Client: The target is a polymerase nucleotidyl transferase domain-containing protein, and the site is a mostly helical patch of aromatic residues with polar edges.

Target sequence: MRRTQAIGLLAKSKPILAARFGVTELALFGSTARDAARENSDVDVLVSFDGPATSARYFGVQFYLEDPLGCAVDLVTDKALRPELRPVIESAAVRV

Starting minibinder, 83 residues: QYKYFGAFTKEELDKLYDAFAKAESELSGEEFEEIKSIILNASERQLVKLLKDEDYFDAFSKKMKELDEEVAEKIEEVYKLIQ

This is the structural model for those sequences.
């Protein structure tokens, strides 16, 4: 998927994800953010919630995004992000 | 959950209902509500993938174990009953 397509779809999705699942931050990272992804590559998405990242919230966000994106989503929560990777991912992440 | 009938045969739906009834009887109300919420947020296409695409289910199950191992075990039991 192209970087600009992914950004647009995430930006349109964010208000819905906020209302339904308590999403506070949504960002693109990884190969799609670098515009280096193949068409069928997973899309790497960083997410933060206004409360606990329960399994229902996690998969609610993942399942919602996979339909408009048309490919698998690899969802990473802020809590699960390793501290040593945070500067690298934050420098490359595109927040929507 | 049972409102996603178009992609499934009657036999598949019967197995799914039986597996969900078993899960409801064996899980705490909180655990069952968690499973129900996950399934209700899935589209028909994603439910088909979960039940019929082994690689998709394996990725889902692995992540579920990281988030809630006890619920993940019950989801695997339900999955096996439907196969």
């Amino acid at each position: 998927m192209r970087r600009t397509q992914a950004i647009g779809l995430l930006a349109k999705s964010k208000p819905i994800l906020a209302a339904r699942f308590g999403v506070t931050e949504l960002a693109l990272f990884g190969s799609t953010a670098r515009d280096a992804a193949r068409e069928n590559s997973d899309v790497d998405v960083l997410v933060s919630f206004d409360g606990p990242a329960t399994s229902a919230r996690y998969f609610g966000v993942q399942f919602y995004l996979e339909d408009p994106l048309g490919c698998a989503v690899d969802l990473v929560t802020d809590k699960a992000l390793r501290p040593e990777l945070r500067p690298v991912i934050e420098s490359a992440a595109v927040r929507v | 959950q049972y409102k996603y009938f178009g992609a499934f045969t009657k036999e598949e739906l019967d197995k799914l209902y039986d597996a969900f009834a078993k899960a409801e009887s064996e899980l705490s109300g909180e655990e069952f509500e968690e499973i129900k919420s996950i399934i209700l947020n899935a589209s028909e296409r994603q439910l088909v993938k979960l039940l019929k695409d082994e690689d998709y289910f394996d990725a889902f199950s692995k992540k579920m174990k990281e988030l809630d191992e006890e619920v993940a075990e019950k989801i695997e039991e339900v999955y096996k009953l439907i196969q």

How do they meet?

Consultant: All structures and binding outcomes here are computed predictions, with nothing measured at the bench. Binder Ile38, Ala42, Phe60, Lys63, Met64 and Leu67 cover a surface formed by target Ser55, Tyr58, Phe59 and Phe63. Around them, binder Glu34, Asn41, Ser43, Gln46 and Tyr56 make hydrogen bonds, and Arg45 forms a salt bridge.

Client: Round 1 mutates the binder with Ile38→Trp and Phe60→Tyr. Ile38 in helix 2 and Phe60 in helix 4 both touch target Phe59 and Phe63, and Ile38 also meets target Ser55. Briefly, what happens to binding?

Consultant: It is greatly impaired in the prediction, so the start remains the running best. No reliable bound arrangement emerges. Tryptophan may crowd the aromatic patch, or tyrosine may bury an unpartnered hydroxyl.

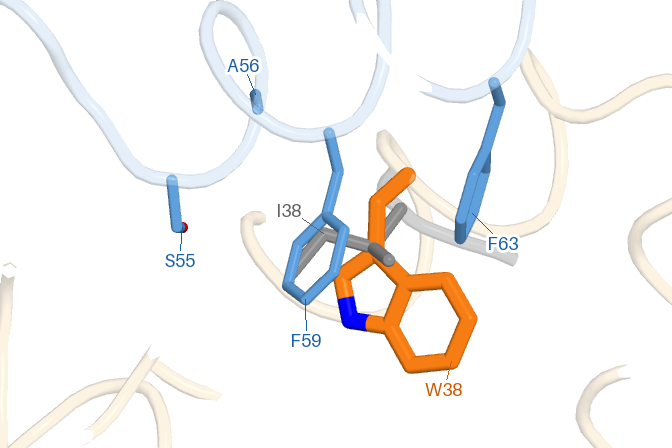
Binder Ile38→Trp, with the old side chain gray, the new one orange, and target Ser55, Ala56, Phe59 and Phe63 blue. The close-ups each come from a single predicted structure, whose polar contacts are dashed; some don't hold up in repeat predictions, and the text doesn't count them.

Client: Round 2 tries Leu16→Phe in helix 1 and Asp68→Asn in a loop, neither in steady contact with the target. What's the likely effect?

Consultant: Likely a gain in predicted binding, making this the running best. Neither new residue engages the target consistently, and binder Leu67 loses contact with target Phe59, so the contacts don't explain the gain.

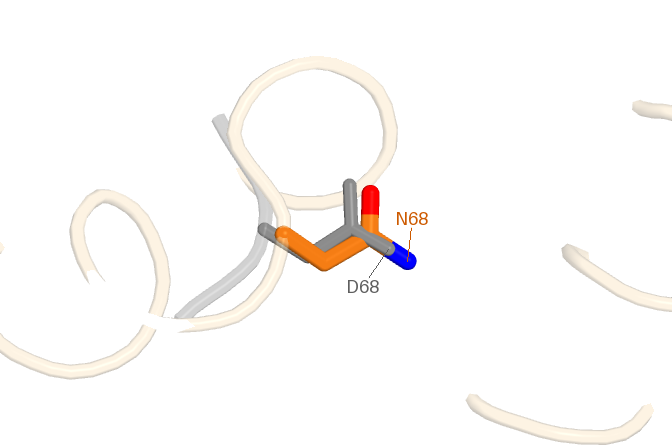
Asp68→Asn, with no target residue close enough to draw.

Client: Round 3 pairs Ser37→Trp in helix 2 with Lys63→Glu in helix 4. Ser37 grazes target Ala56, while Lys63 lies against target Tyr58 and Phe59. Is this a worse binder than the running best?

Consultant: Yes, it is predicted to bind far worse, with no convincing placement. Tryptophan may be too bulky there, or glutamate may poorly replace lysine, whose long, positively charged side chain suits aromatic rings.

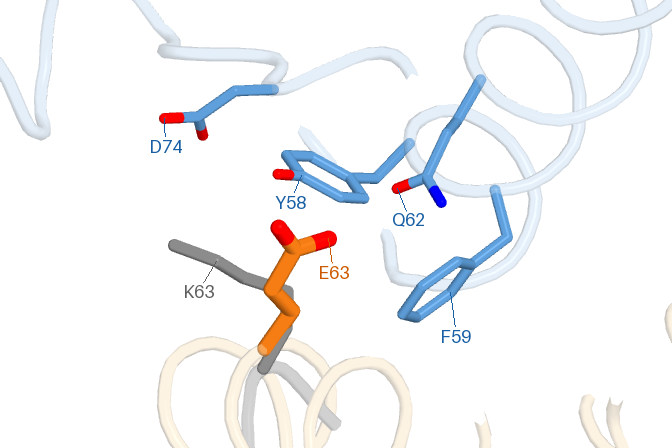
Lys63→Glu overlaid on the earlier pose, near target Tyr58, Phe59, Gln62 and Asp74.

Client: Round 4 combines Tyr2→Asn in a loop, Phe20→Met in helix 1 and Ile35→Leu in helix 2. None has a lasting target contact. Good idea or bad for binding?

Consultant: Good idea: predicted affinity rises, and all three carry forward. They still make no steady contacts, but binder Glu34 shifts its packing from target Ser55 to Ala56, and binder Ile38 leaves target Phe59 and Phe63. Internal repacking may reposition helix 2, though no single mutation can take the credit.

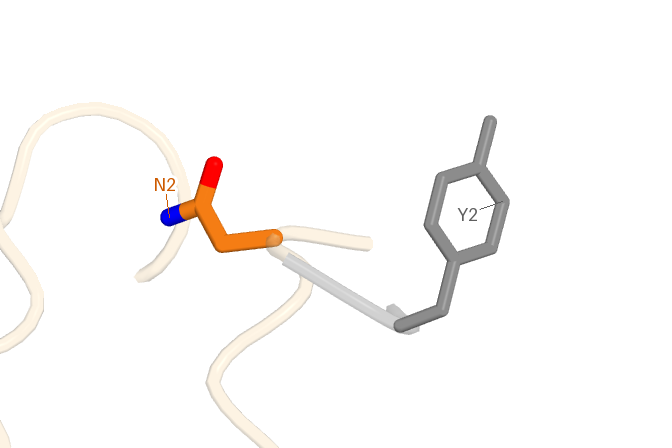
Tyr2→Asn, with the old binder overlaid on the new pose and no target residue nearby.

Client: Round 5 makes Asp58→Pro in helix 4, off the interface, and Asn68→Asp, where the asparagine brushes target Ser55. What's the binding outcome?

Consultant: A large predicted reduction. Neither new residue holds the target, although binder Glu34 regains packing with target Ser55 and binder Lys49 gains a salt bridge to target Glu66. Proline may disrupt helix 4, which carries much of the interface, and the reversion at 68 may contribute.

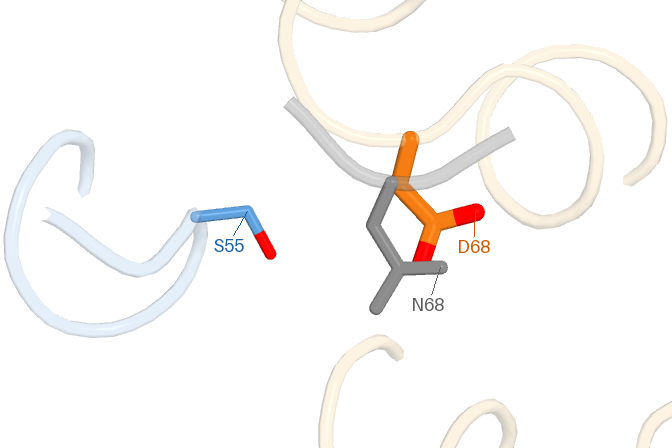
Asn68→Asp beside target Ser55.

Client: Round 6 changes helix 4 with Lys63→Leu and Leu67→Phe. Lys63 meets target Tyr58 and Phe59, and Leu67 meets target Ser55 and Tyr58. In short, the effect on binding?

Consultant: Severely impaired, by prediction, with no dependable complex. Adding hydrophobic groups beside aromatic residues isn't enough: leucine lacks lysine's reach and charge, and phenylalanine may not fit at 67.

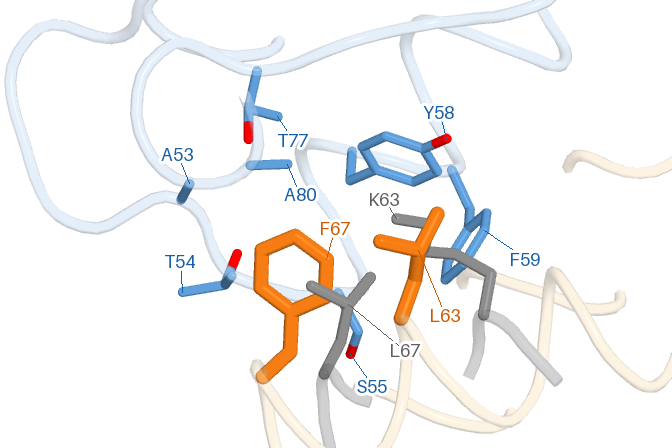
Leu67→Phe and Lys63→Leu near target residues including Ser55, Tyr58 and Phe59.

Client: Round 7 brings Ala42→Ile and Tyr56→His. Loop residue Ala42 touches target Phe63, and Tyr56 in helix 4 rests against target Glu66 and hydrogen-bonds to it. What effect is likely?

Consultant: Likely a large loss in computed binding, and the binder's position becomes uncertain. Isoleucine may overfill alanine's space, while the shorter histidine may fail to reach the glutamate.

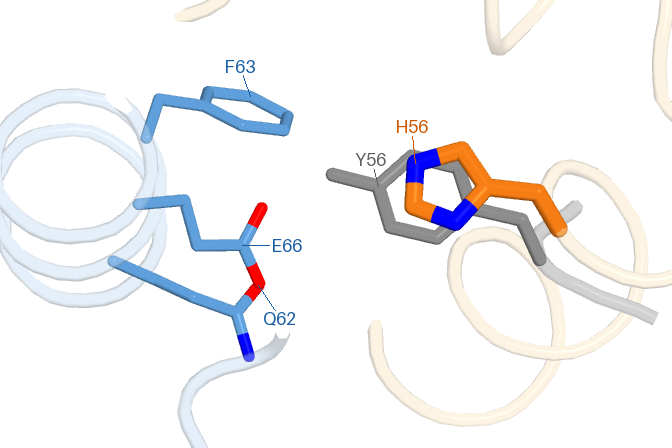
Tyr56→His near target Gln62, Phe63 and Glu66.

Client: Round 8 has Lys65→Glu in helix 4 and Val71→Thr in helix 5, both without regular target contacts. Does it bind worse than the running best?

Consultant: Yes, far worse in the prediction. Both positions stay off the target, and binder Ile38 even regains target Phe59 and Phe63, so contacts don't account for it. The charge reversal or altered internal packing might.

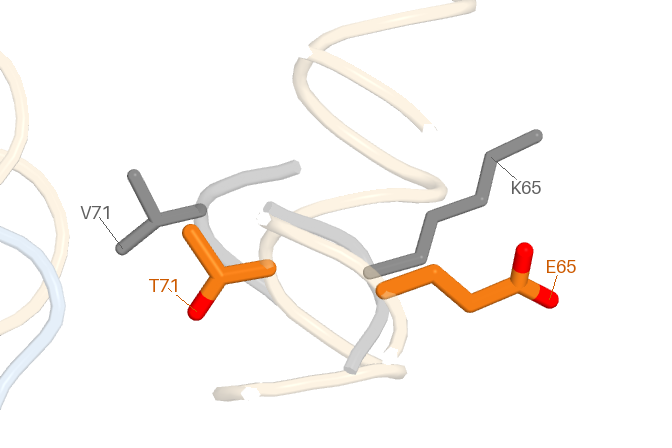
Lys65→Glu and Val71→Thr, with no target residue in range.

Client: Round 9 tries Ile38→Val and Leu67→Val. Ile38 now touches target Ser55 and Ala56, and Leu67 touches target Ser55 and Tyr58. A good or bad idea?

Consultant: Bad idea; predicted binding drops. Val38 meets target Ser55 and Phe59, while Val67 keeps only Ser55. Binder Glu34 loses its bond to the target Ser55 backbone and its packing with Ala56, though binder Gln46 gains a hydrogen bond to target Glu66. Valine is probably too short to fill one or both spaces.

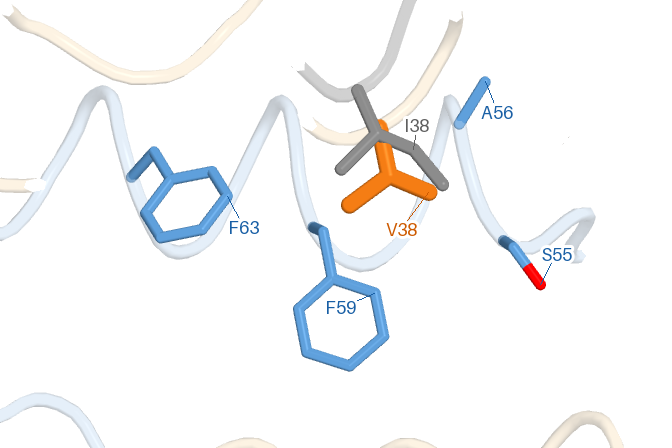
Ile38→Val among target Ser55, Ala56, Phe59 and Phe63.

Client: Round 10 pairs Ser43→Ala with Lys63→Gly. Loop residue Ser43 hydrogen-bonds to target Asp67, and Lys63 lies along target Tyr58 and Phe59. How does binding come out?

Consultant: Sharply reduced in the prediction, without a credible docking. Alanine cannot make serine's side-chain bond, and glycine removes the chain covering the rings while possibly loosening helix 4.

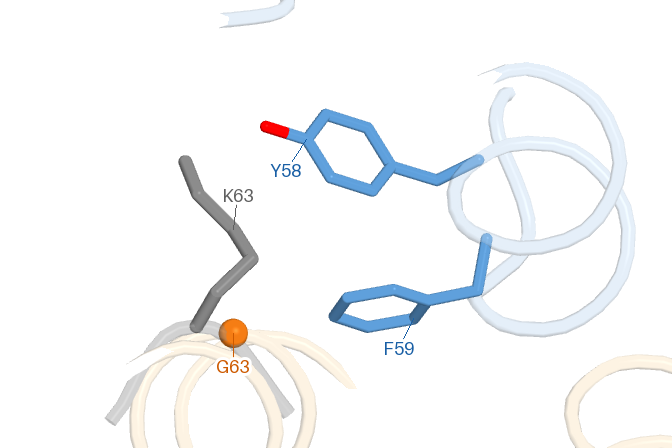
Lys63→Gly overlaid on the earlier pose, beside target Tyr58 and Phe59.

Client: Round 11 makes Leu50→Phe and Leu67→Gln. Leu50 in helix 3 skims target Phe63, and Leu67 contacts target Ser55 and Tyr58. Briefly, what about binding?

Consultant: Predicted binding is badly impaired, and no clear binding mode appears. Glutamine puts a polar amide where leucine's hydrocarbon seems preferred, and the larger ring at 50 may crowd its neighbours.

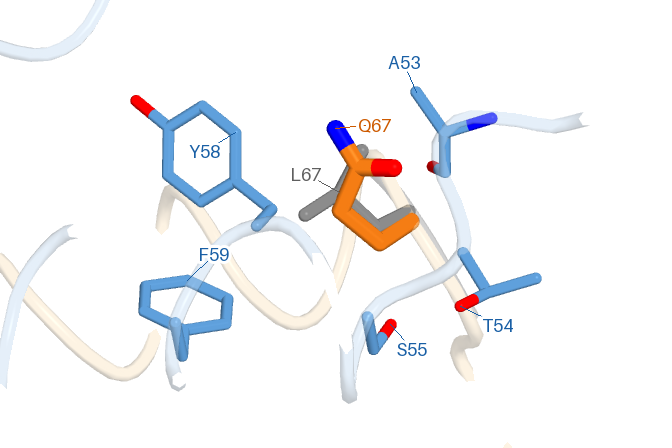
Leu67→Gln near target Ala53, Thr54, Ser55, Tyr58 and Phe59.

Client: Round 12 uses Ala42→Leu and Tyr56→Phe, at the contacts with target Phe63 and Glu66 respectively. What should I expect?

Consultant: Expect a large loss in predicted binding, with no trustworthy pose. Phenylalanine keeps the ring but lacks the hydroxyl that can bond to glutamate. Position 42 also grows again, however, so crowding is an equally possible cause.

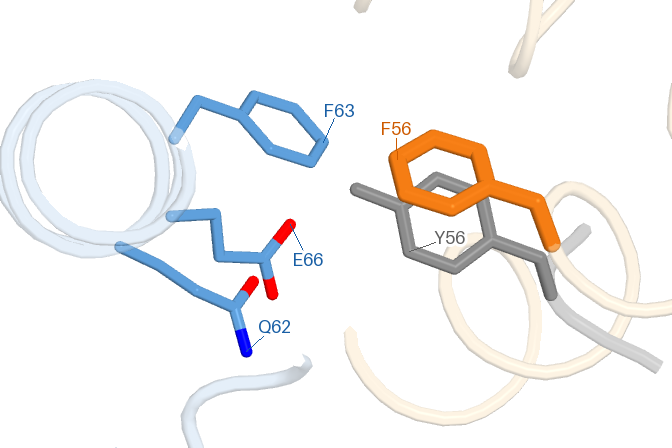
Tyr56→Phe near target Gln62, Phe63 and Glu66.

Client: Round 13 puts Glu70→Lys and Tyr79→Arg in helix 5, where neither original residue steadily touches the target. Is this worse than the running best?

Consultant: No, it is predicted to bind better, and both mutations stay. They make no stable target contacts themselves, but binder Gln46 gains a hydrogen bond to target Glu66. The added positive charge may suit the site's acidic edge from a distance.

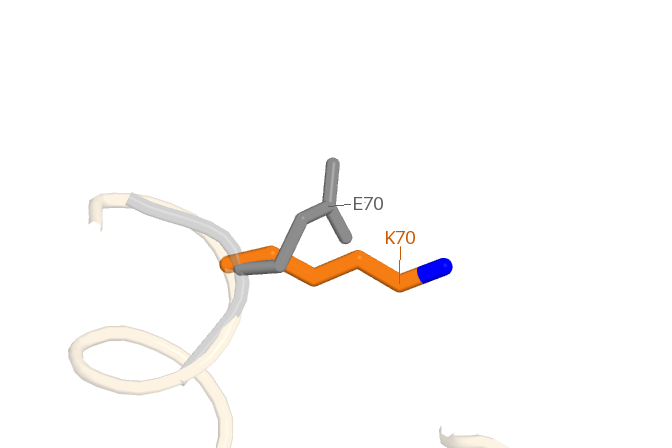
Glu70→Lys, with no target residue near enough to show.

Client: Round 14 tries Arg45→Lys and Val78→Ile. Arg45 in helix 3 forms a salt bridge with target Asp67, while Val78 in helix 5 is off the interface. Good or bad for binding?

Consultant: Good; modelled affinity rises, and this becomes the running best. Neither Lys45 nor Ile78 keeps a target contact, so the salt bridge appears dispensable. The contacts leave the gain unexplained, though isoleucine might improve the binder's own packing.

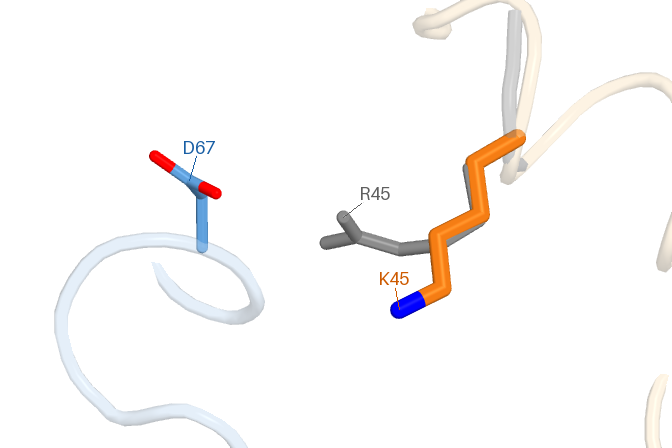
Arg45→Lys beside target Asp67.

Client: Round 15 combines Lys63→Glu, at the contact with target Tyr58 and Phe59, and Arg79→Lys, away from the interface. What's the outcome for binding?

Consultant: A steep predicted reduction, even though Glu63 still touches both rings. Since the mutation at 79 preserves charge, the reversal at 63 is the likelier cause. Electron-rich ring faces generally favor a positive neighbour over a negative one.

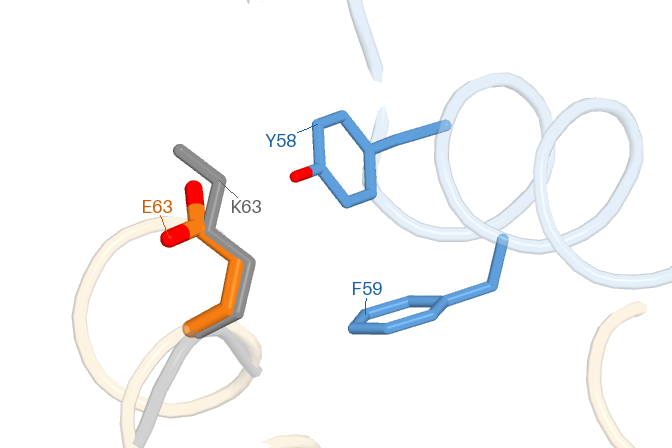
Lys63→Glu against target Tyr58 and Phe59.

Client: Round 16 changes helix 2 with Glu34→Leu and Ile38→Asp. Glu34 hydrogen-bonds to the backbone of target Ser55 and Ala56 and to that serine's side chain; Ile38 touches both residues. In brief, what does binding do?

Consultant: It suffers greatly in the prediction, with no well-defined complex. Leucine's side chain cannot accept those hydrogen bonds, and aspartate puts a charge in a packing position. Either could be enough.

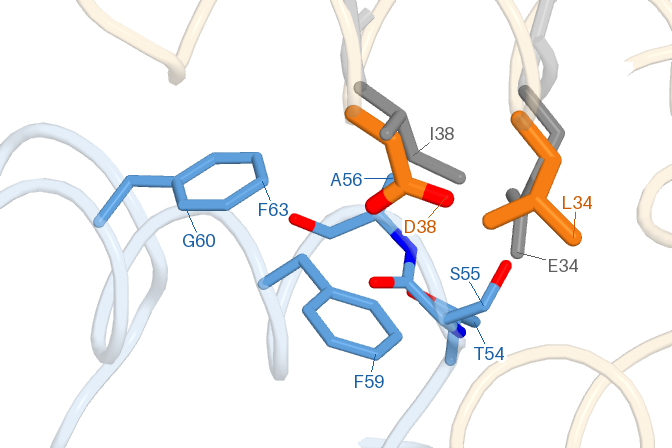
Ile38→Asp and Glu34→Leu overlaid on the earlier pose, near target residues including Ser55, Ala56 and Phe59.

Client: Round 17 makes Leu50→Gln and Tyr56→Ser. Leu50 only just reaches target Phe63, and Tyr56 bonds to target Glu66. What's the probable effect?

Consultant: Probably a large loss, as computed, with the placement unresolved. Serine has a hydroxyl but lacks tyrosine's reach and ring, so it may miss the glutamate. Glutamine could also weaken packing around helix 3.

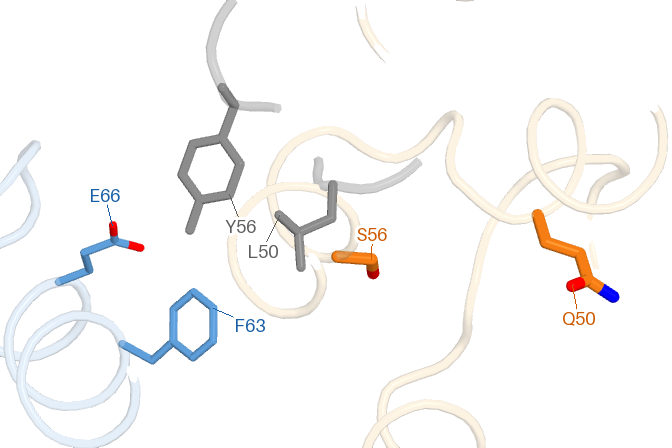
Tyr56→Ser and Leu50→Gln overlaid on the earlier pose, near target Phe63 and Glu66.

Client: Round 18 has Leu35→Ala and Asn41→Gly in helix 2. Leu35 has no steady target partner; Asn41 hydrogen-bonds to target Arg20 and nestles against target Phe21 and Gly60. Is binding worse than for the running best?

Consultant: Yes, it is predicted to be much worse. Neither new residue engages the target, although binder Ser43 bonds to target Asp67 and binder Leu67 regains target Phe59. Losing asparagine's contacts probably outweighs these, and both smaller residues may loosen the fold.

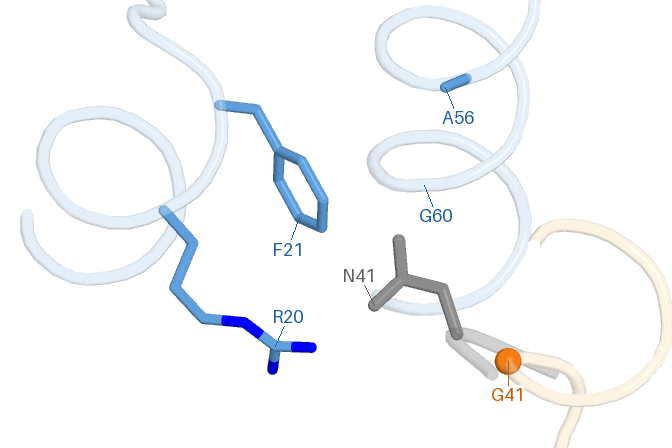
Asn41→Gly near target Arg20, Phe21, Ala56 and Gly60.

Client: Round 19 combines Tyr56→Phe, Lys63→Glu and Asn68→Asp. Tyr56 bonds to target Glu66, Lys63 meets target Tyr58 and Phe59, and Asn68 lightly touches target Ser55. Good idea or bad?

Consultant: Bad idea; predicted binding drops steeply, and no reliable pose remains. The missing hydroxyl and added negative charge may both matter, but their effects can't be separated.

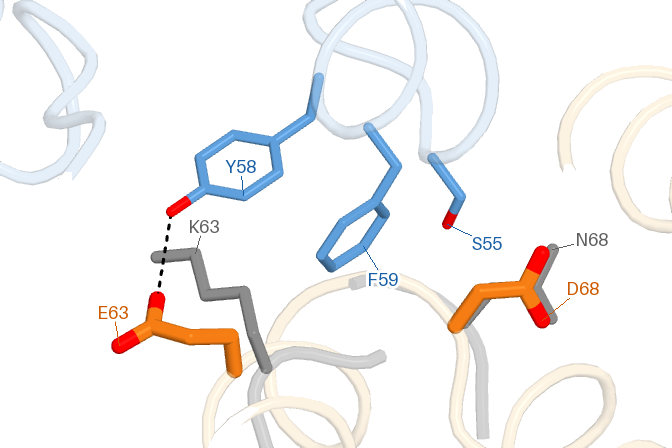
Lys63→Glu and Asn68→Asp near target Ser55, Tyr58 and Phe59.

Client: Which design is best overall?

Consultant: The one from round 14, predicted to bind far better than the start. It carries Tyr2→Asn, Leu16→Phe, Phe20→Met, Ile35→Leu, Arg45→Lys, Asp68→Asn, Glu70→Lys, Val78→Ile and Tyr79→Arg, and its interface is confidently modelled.

Final sequence: QNKYFGAFTKEELDKFYDAMAKAESELSGEEFEELKSIILNASEKQLVKLLKDEDYFDAFSKKMKELNEKVAEKIEEIRKLIQ

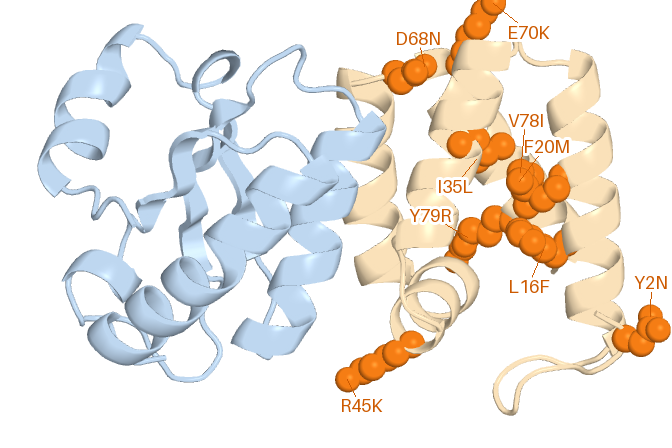
The final complex, with the target pale blue, the binder pale orange and side chains that differ from the start as orange spheres.

Client: So what does this target want from a binder?

Consultant: The predictions favor a closely fitted, largely hydrophobic centre. Binder Phe60 and Met64 cover target Phe59, with Phe60 and a small Ala42 against target Phe63. Medium aliphatic chains, binder Ile38 and Leu67, flank target Ser55, and a long, positive Lys63 lies along target Tyr58 and Phe59.

Around that centre, they favor polar groups with suitable reach: binder Glu34 for target Ser55 and Ala56, Asn41 for target Arg20, Gln46 for the target Phe63 backbone and Glu66, and Tyr56 for that same glutamate.

They disfavor binders with extra bulk at 42, resized or polar residues at 38 and 67, proline in helix 4, or replacements for Glu34, Asn41, Tyr56 or Lys63. Because the mutations come in groups, each preference is an inference. Overall, the predictions favor preserving these contacts while adjusting the binder residues behind and around them.